User: The target is a DUF1569 domain-containing protein from Planctomycetia: MGNQAERRELTFQNLDEVVAEVERLAAGEVRTTGKHNFGQILNHLALAHDVSSGRIHAPPPPFFMRAMMPLIRRMVISTKPLKPGVKLPASGEAYFWPDKEFDIAAEVEHLKNSVEYYKTHGPLAKHPFFGKLSAEEADQLNCRHAALHLSFVHPVLSQ

The starting minibinder is: DEDEEEIENLTPEAVEEMMRFYYRFAEALIEAAKDGDIKAVDLREAYDIFRTFRDRLQARGLLNAKHLAEFREILERLEAQIKASQ

The two are predicted to dock like this:
């Protein structure tokens, strides 16, 4: 509860940069400073793109979250860089952060496939959680979301 | 409406989950406002939404005295930050 976890400064101009950074991190040894390991982060980012593009359907948020969605959207779009979020209700937490081990190579491929699907089909005009987003807003949200979670993933430098 | 049916079926566990989410979200808004990331007008909008939800749930008998105290604390903290952010 006390201290913020250590984070790198990270910014992405587009999703190709996100994929490139993921490939760079996967090519070497990493350590993570947040709650989730690298495999879990990769899976989470892939799921987020799949939901954004409509490739999969996430469970709907409970009504009490839906009431706050316009403010959540505004805070997420307005704050730079994105701050660690409020903990999801238990059902959302399990869906977006499955509690299991992930193979890194498999999840890198999963994320690349999710990004390719997103680029090919475009984001849904109405995001299931955030409502209406322009294509540019959705791109920037996904880039910032990737930067948030990858900021907890640190390459282990060997010299 | 869609919310009405979900509200009618709220369990005590769901109310506790909602209160935890609202309390944490209010804290996140206040911290963002302290950092200059969101404005007093956005905090006022949040205040009005929290108040509306409290009233709506209270009218249905879904909130106990502890929940009402928690909503009071949330609204007081938001109001204090609204004044500090002006």
């Amino acid at each position: 509860m006390g201290n913020q976890a250590e984070r790198r400064e990270l910014t992405f101009q587009n999703l190709d940069e996100v994929v490139a950074e993921v490939e760079r991190l996967a090519a070497g040894e990493v350590r993570t400073t947040g709650k989730h390991n690298f495999g879990q982060i990769l899976n989470h980012l892939a799921l987020a793109h799949d939901v954004s593009s409509g490739r999969i359907h996430a469970p709907p948020p409970p009504f009490f979250m839906r009431a706050m969605m316009p403010l959540i959207r505004r805070m997420v779009i307005s704050t730079k860089p994105l701050k660690p979020g409020v903990k999801l209700p238990a059902s959302g937490e399990a869906y977006f952060w499955p509690d299991k081990e992930f193979d890194i190579a498999a999840e890198v491929e999963h994320l690349k496939n999710s990004v390719e699907y997103y680029k090919t089909h475009g984001p849904l005009a109405k995001h299931p959680f955030f409502g209406k987003l322009s294509a540019e807003e959705a791109d920037q949200l996904n880039c910032r979301h990737a930067a948030l979670h990858l900021s907890f993933v640190h390459p282990v430098l060997s010299q | 409406d869609e919310d009405e049916e979900e509200i009618e079926n709220l369990t005590p566990e769901a109310v506790e989950e909602m209160m935890r989410f609202y309390y944490r979200f209010a804290e996140a808004l206040i911290e963002a406002a302290k950092d200059g990331d969101i404005k007093a007008v956005d905090l006022r909008e949040a205040y009005d939404i929290f108040r509306t939800f409290r009233d709506r749930l209270q009218a249905r008998g879904l909130l106990n005295a502890k929940h009402l105290a928690e909503f009071r604390e949330i609204l007081e903290r938001l109001e204090a930050q609204i004044k500090a952010s002006q």

Where do they meet?

Model: The binder covers a hydrophobic helical stretch of the target from F63 to M75, with charges at R66 and R74, plus neighboring loops. Below, residues numbered 62 or higher are the target's, and the rest are the binder's. All structures and outcomes come from prediction, not measurement.

User: What about R24K, F25M and I49R? R24 grazes V86 and K87, F25 contacts M68, L71, I72 and M75, and I49 meets M68.

Model: Little change is expected, so the start remains the reference, the design to beat. K24 has no steady partner and M25 keeps only M68 and I72, while R49 adds a backbone hydrogen bond to A67. Gains may offset losses.

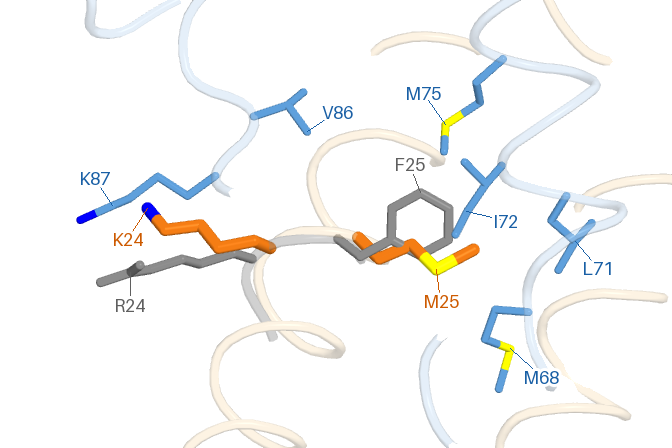
F25M and R24K, old side chains gray and new orange, with target M68, I72 and K87 in blue. These views use one predicted model apiece and draw its polar contacts as dashes; the description keeps to bonds found in a majority of the models.

User: And L10F, D42V and A46L? L10 touches F63, D42 pairs with R74, and A46 skims L71.

Model: These are expected to hurt. F10 keeps F63 and L46 meets L71, but V42 cannot form the salt bridge, a plausible cost.

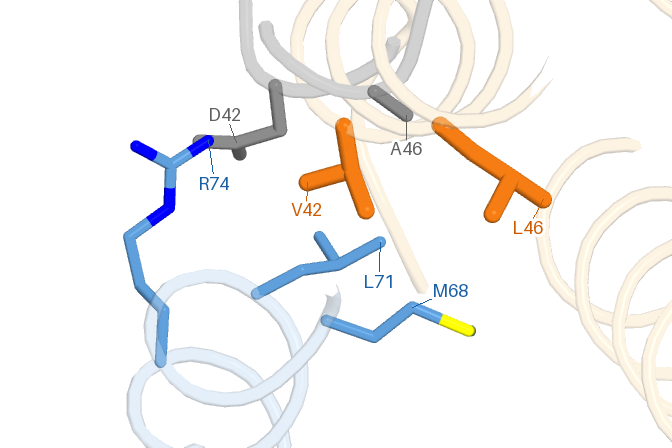
D42V and A46L beside target L71 and R74.

User: F21H, Y22W and E45D? F21 contacts F64, M65 and V86; Y22, F64 and M68; E45, L71 and R74.

Model: They should hurt. W22 retains its partners, D45 loses L71, and H21 hydrogen-bonds to K87's backbone. Polar histidine may suit this greasy patch poorly.

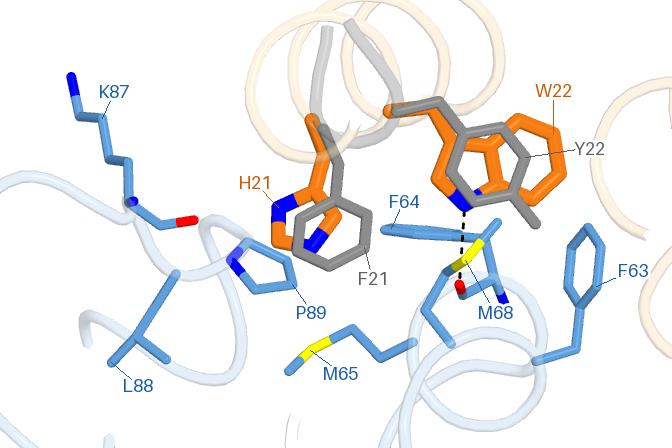
F21H and Y22W near target F64, M65 and K87.

User: F25I, I38L and F53Q? F25 spans M68 to M75, loop residue I38 brushes M75, and F53 meets F63 and A67.

Model: The combination is expected to help and becomes the reference. I25 holds M68 and I72, L38 settles against M75, and Q53 keeps A67. L29 now reaches L71, and L57 reaches F63. Removing bulky rings perhaps lets the helices fit closer.

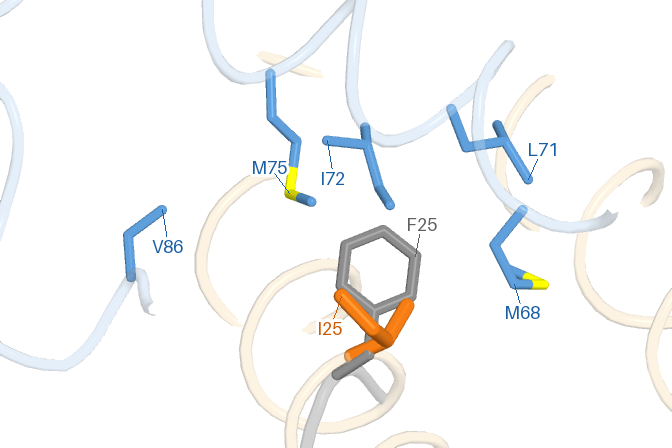
F25I with target M68, L71, I72 and M75.

User: R24H, I49T and R56K? R24 now skims L88 and P89, I49 contacts A67 and M68, and R56 has no steady partner.

Model: The prediction is neutral. H24 reaches K87, T49 keeps both partners and K56 stays free, leaving a similar interface.

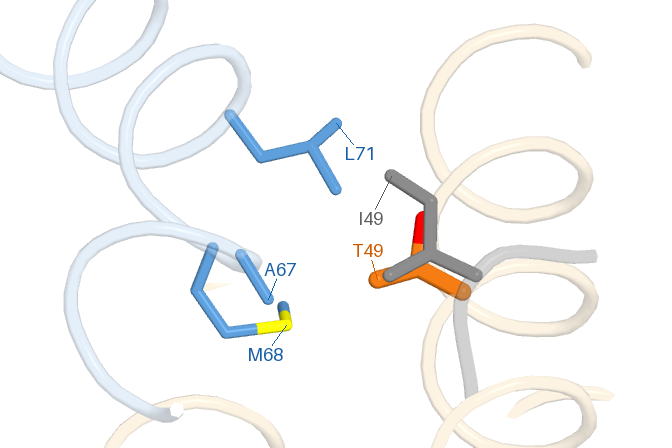
I49T beside target A67 and M68.

User: E6W, F21G and L29E? E6 engages P62, F63 and R66; F21, F64, M65, M68 and P89; L29, L71 and M75.

Model: Expect them to hurt badly. W6 loses its hydrogen bond and salt bridge, and G21 abandons the hydrophobic patch. E29 pairs with R74, apparently too little compensation.

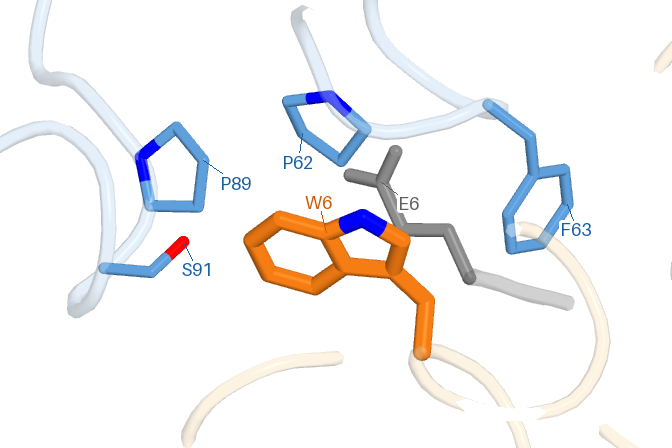
E6W near target P62 and F63, with the old binder overlaid on the new pose.

User: M18Q, I49Y and R56H? M18 rests against F64, I49 against A67 and M68, and R56 is free.

Model: This set is expected to hurt. Q18 keeps F64 and H56 stays free. Y49 hydrogen-bonds to F64's backbone while Y22 loses that bond and M68, suggesting competition for space.

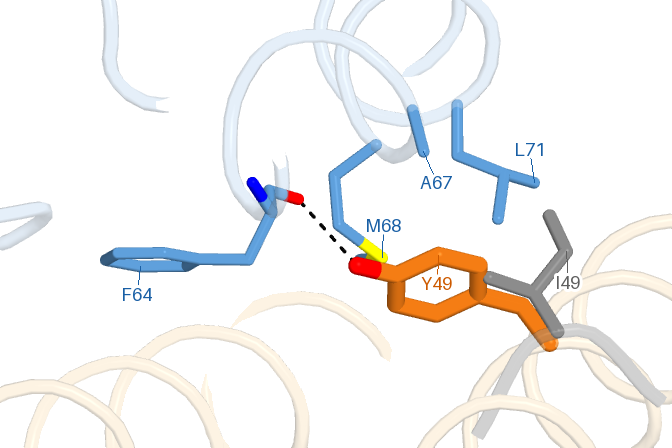
I49Y near target F64, A67 and M68.

User: F21A, D42E and A46K? F21 covers the F64 patch, D42 pairs with R74, and A46 grazes M68 and L71.

Model: They should hurt severely. E42 keeps the bridge and K46 reaches P70 and L71, but A21 makes scant contact and Y22 leaves F64 and M68. F21's ring may help position its neighbor.

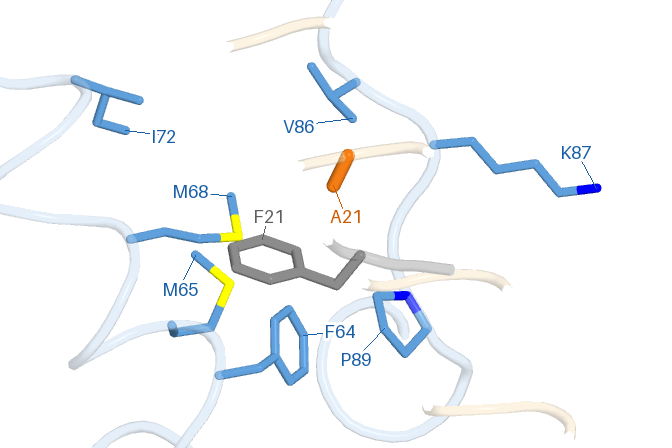
F21A with target F64, M65, M68 and P89.

User: E6N, D37E and Q53V? E6 engages P62, F63 and R66, D37 pairs with K80, and Q53 touches A67.

Model: No real difference is expected. N6 and E37 lose the salt bridges, while V53 shifts to F63. Those bridges may be dispensable.

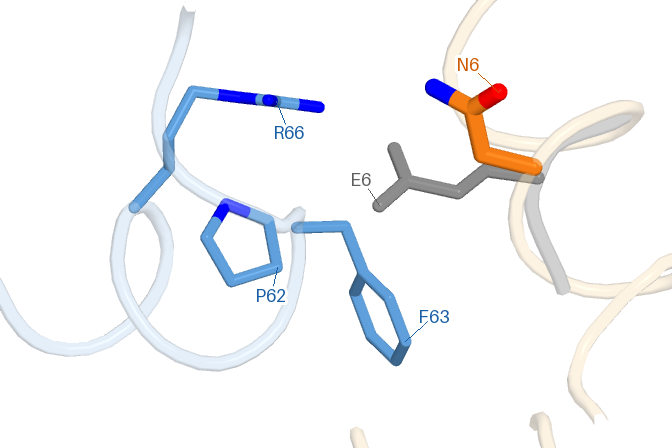
E6N beside target P62, F63 and R66.

User: F21H, D35G and A46R? F21 covers the F64 patch, D35 engages K80 and K83, and A46 skims M68 and L71.

Model: These are expected to hurt greatly. H21 loses M65 and M68, and G35 loses both partners. R46's hydrogen bond to L71's backbone seemingly cannot compensate.

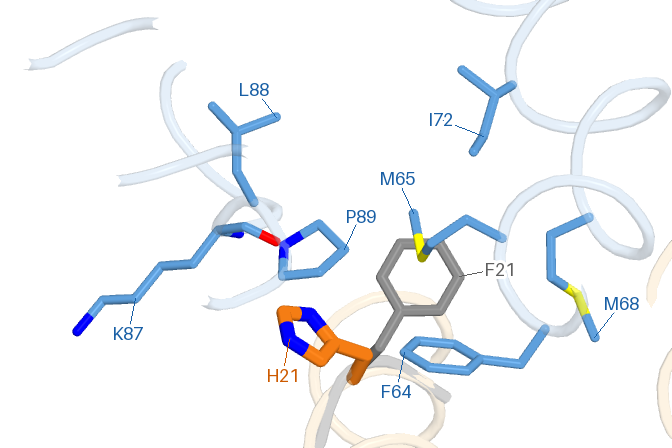
F21H among target F64, M65, M68 and P89.

User: D37F, L38I and Q53M? The current residues touch K80, M75 and A67, respectively.

Model: Expect this to hurt. I38 keeps M75 and M53 moves to F63, but F37 nearly leaves K80 and L29 loses L71. The altered loop may fit less well.

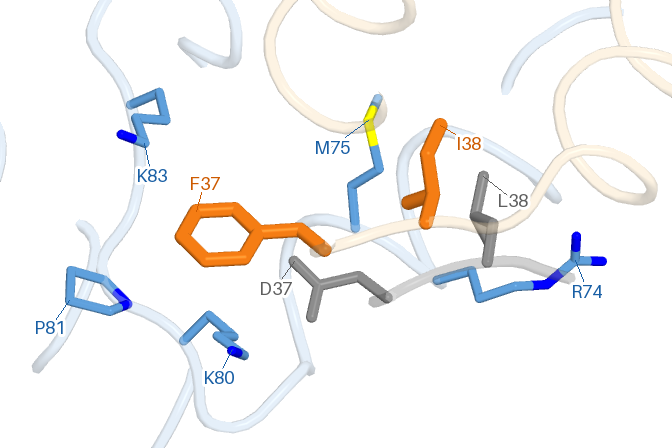
D37F and L38I near target M75 and K80.

User: E17I, L29V and A46I? E17 grazes F64 and A90, L29 contacts L71 and M75, and A46 brushes M68 and L71.

Model: The trio should hurt considerably. I17 gains P89 and I46 meets L71, but V29 hardly reaches M75 and A28 loses it. Uncovering that methionine may be costly.

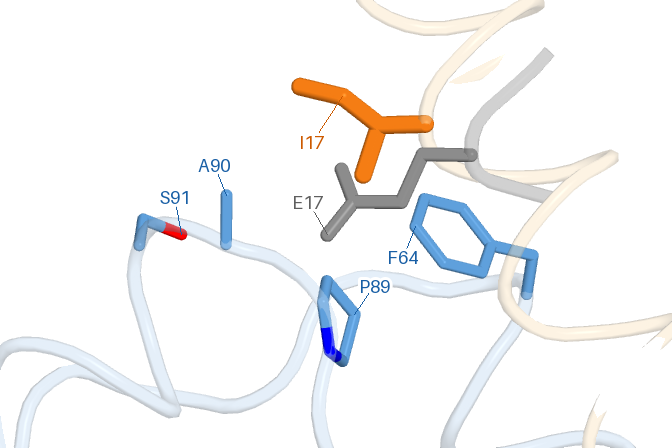
E17I beside target F64, P89 and A90.

User: L10M, R20E and Q53M? L10 touches F63, R20 nothing consistently, and Q53 A67.

Model: This design is predicted to tie. M10 adds F64, E20 stays free, and M53 takes F63 as L57 loses it, probably an even trade.

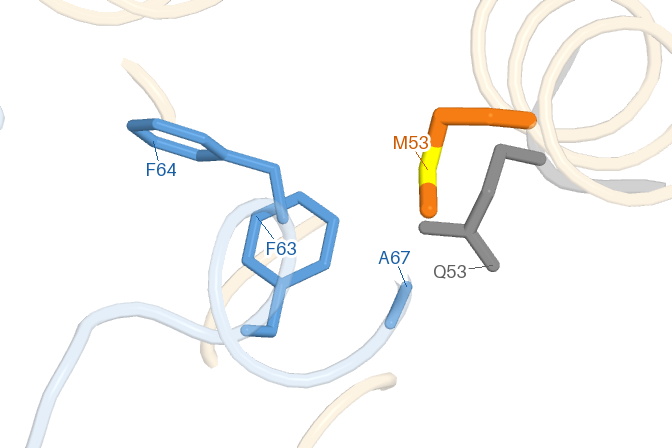
Q53M with target F63, F64 and A67.

User: E6Q, E17F and F21L? E6 engages P62, F63 and R66, E17 skims F64 and A90, and F21 covers the F64 patch.

Model: They are expected to hurt. Q6 loses the salt bridge, F17 meets F64 and S91, and L21 keeps only F64 and M65. Leucine may lack the ring's reach.

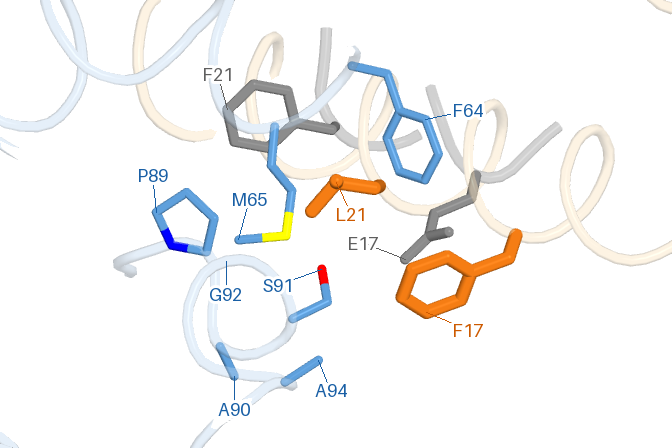
F21L and E17F near target F64, M65, P89 and S91.

User: And F21L with E6M and D42E? F21 has those same partners, while E6 and D42 pair with R66 and R74.

Model: This should hurt too. Both bridges disappear, and L21 touches V86 but again misses M68 and P89, suggesting hydrophobicity alone is insufficient.

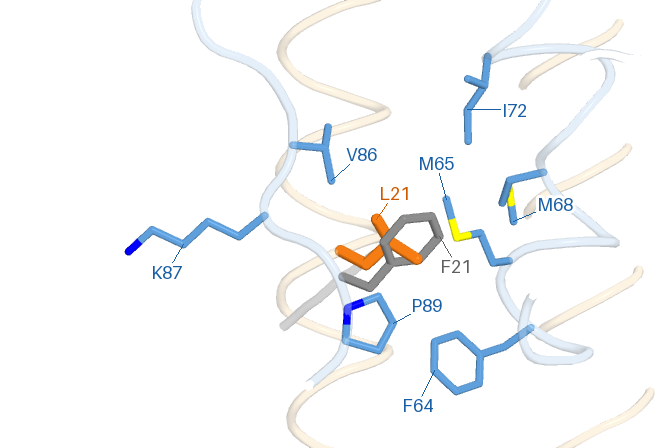
F21L with target F64, M65 and V86.

User: R24H, A28L and D37N? R24 grazes L88 and P89, A28 touches M75, and D37 pairs with K80.

Model: These mutations are expected to help, giving a new reference. H24 contacts V86 and hydrogen-bonds to K87's backbone, L28 spans M75 and V86, and N37 meets S78 and T79. Broader coverage of the target's loop is a likely reason, though no mutation is isolated.

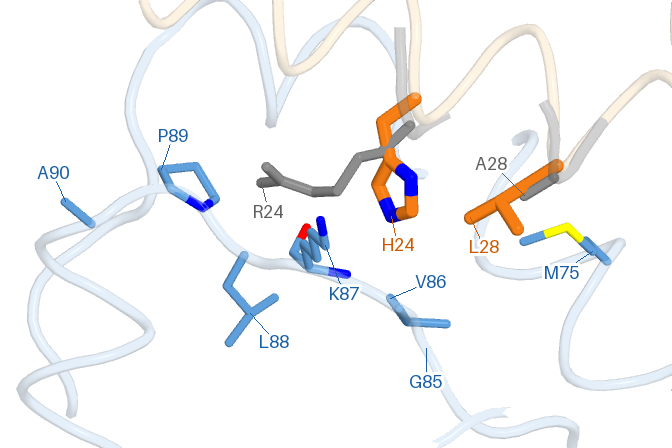
R24H and A28L beside target M75, V86 and K87.

User: F21Q, A32I and F50W? F21 contacts F64, M65 and P89, A32 meets M75, and F50 meets M68.

Model: Expect them to hurt sharply. I32 and W50 keep their partners. Q21 loses M65 and P89 and takes over E17's hydrogen bond to A90, probably a poor exchange for nonpolar contact.

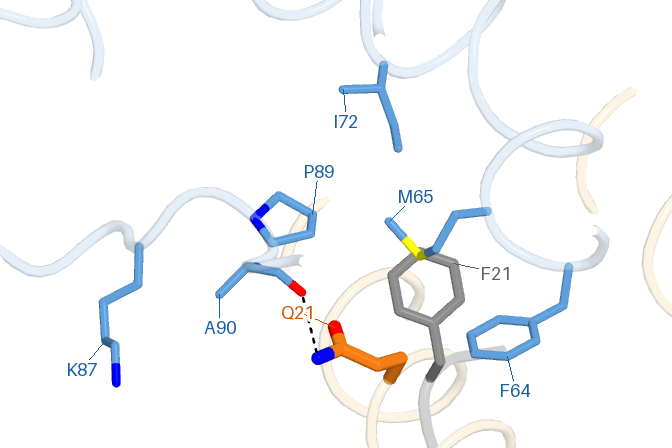
F21Q near target F64, M65, P89 and A90.

User: Y22F, F50A and Q53E? Y22 touches F64 and M68, F50 M68, and Q53 A67.

Model: They should make little difference. F22 keeps both partners without the hydrogen bond to F64, A50 only grazes M68, and E53 adds F63. Y22's hydroxyl and F50's ring appear dispensable here.

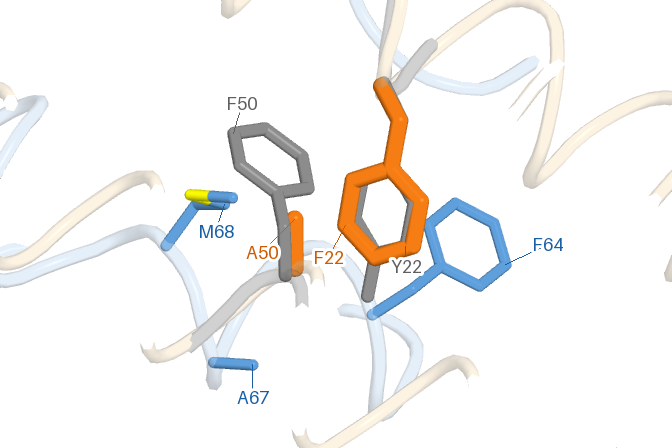
Y22F and F50A with target F64, A67 and M68.

User: Which design is best overall?

Model: The one carrying F25I, I38L and F53Q plus R24H, A28L and D37N, predicted to be far better than the start, with a confidently modelled interface: DEDEEEIENLTPEAVEEMMRFYYHIAELLIEAAKDGNLKAVDLREAYDIFRTQRDRLQARGLLNAKHLAEFREILERLEAQIKASQ

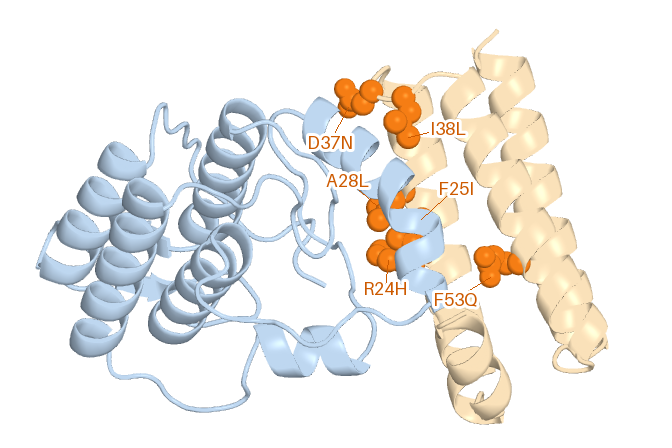
The final complex, target pale blue and binder pale orange, with mutated side chains as orange spheres.

User: What does this target want from a binder?

Model: The predictions favor a hydrophobic face on the binder's second helix: phenylalanine at 21 against F64, M65 and P89, an aromatic at 22, and aliphatic I25, L28 and L29, with loop residue L38, along M68 to M75. Around it, they favor polar H24 and N37 near K87 and S78, and acids facing R74 and K83. Positions 6 and 53 look more tolerant.

Mutations come in groups, so individual roles are inferred. Still, every design replacing F21 fares worse, as does every one replacing L29 or D42 or enlarging A46. The predictions favor leaving those alone and extending contact around them.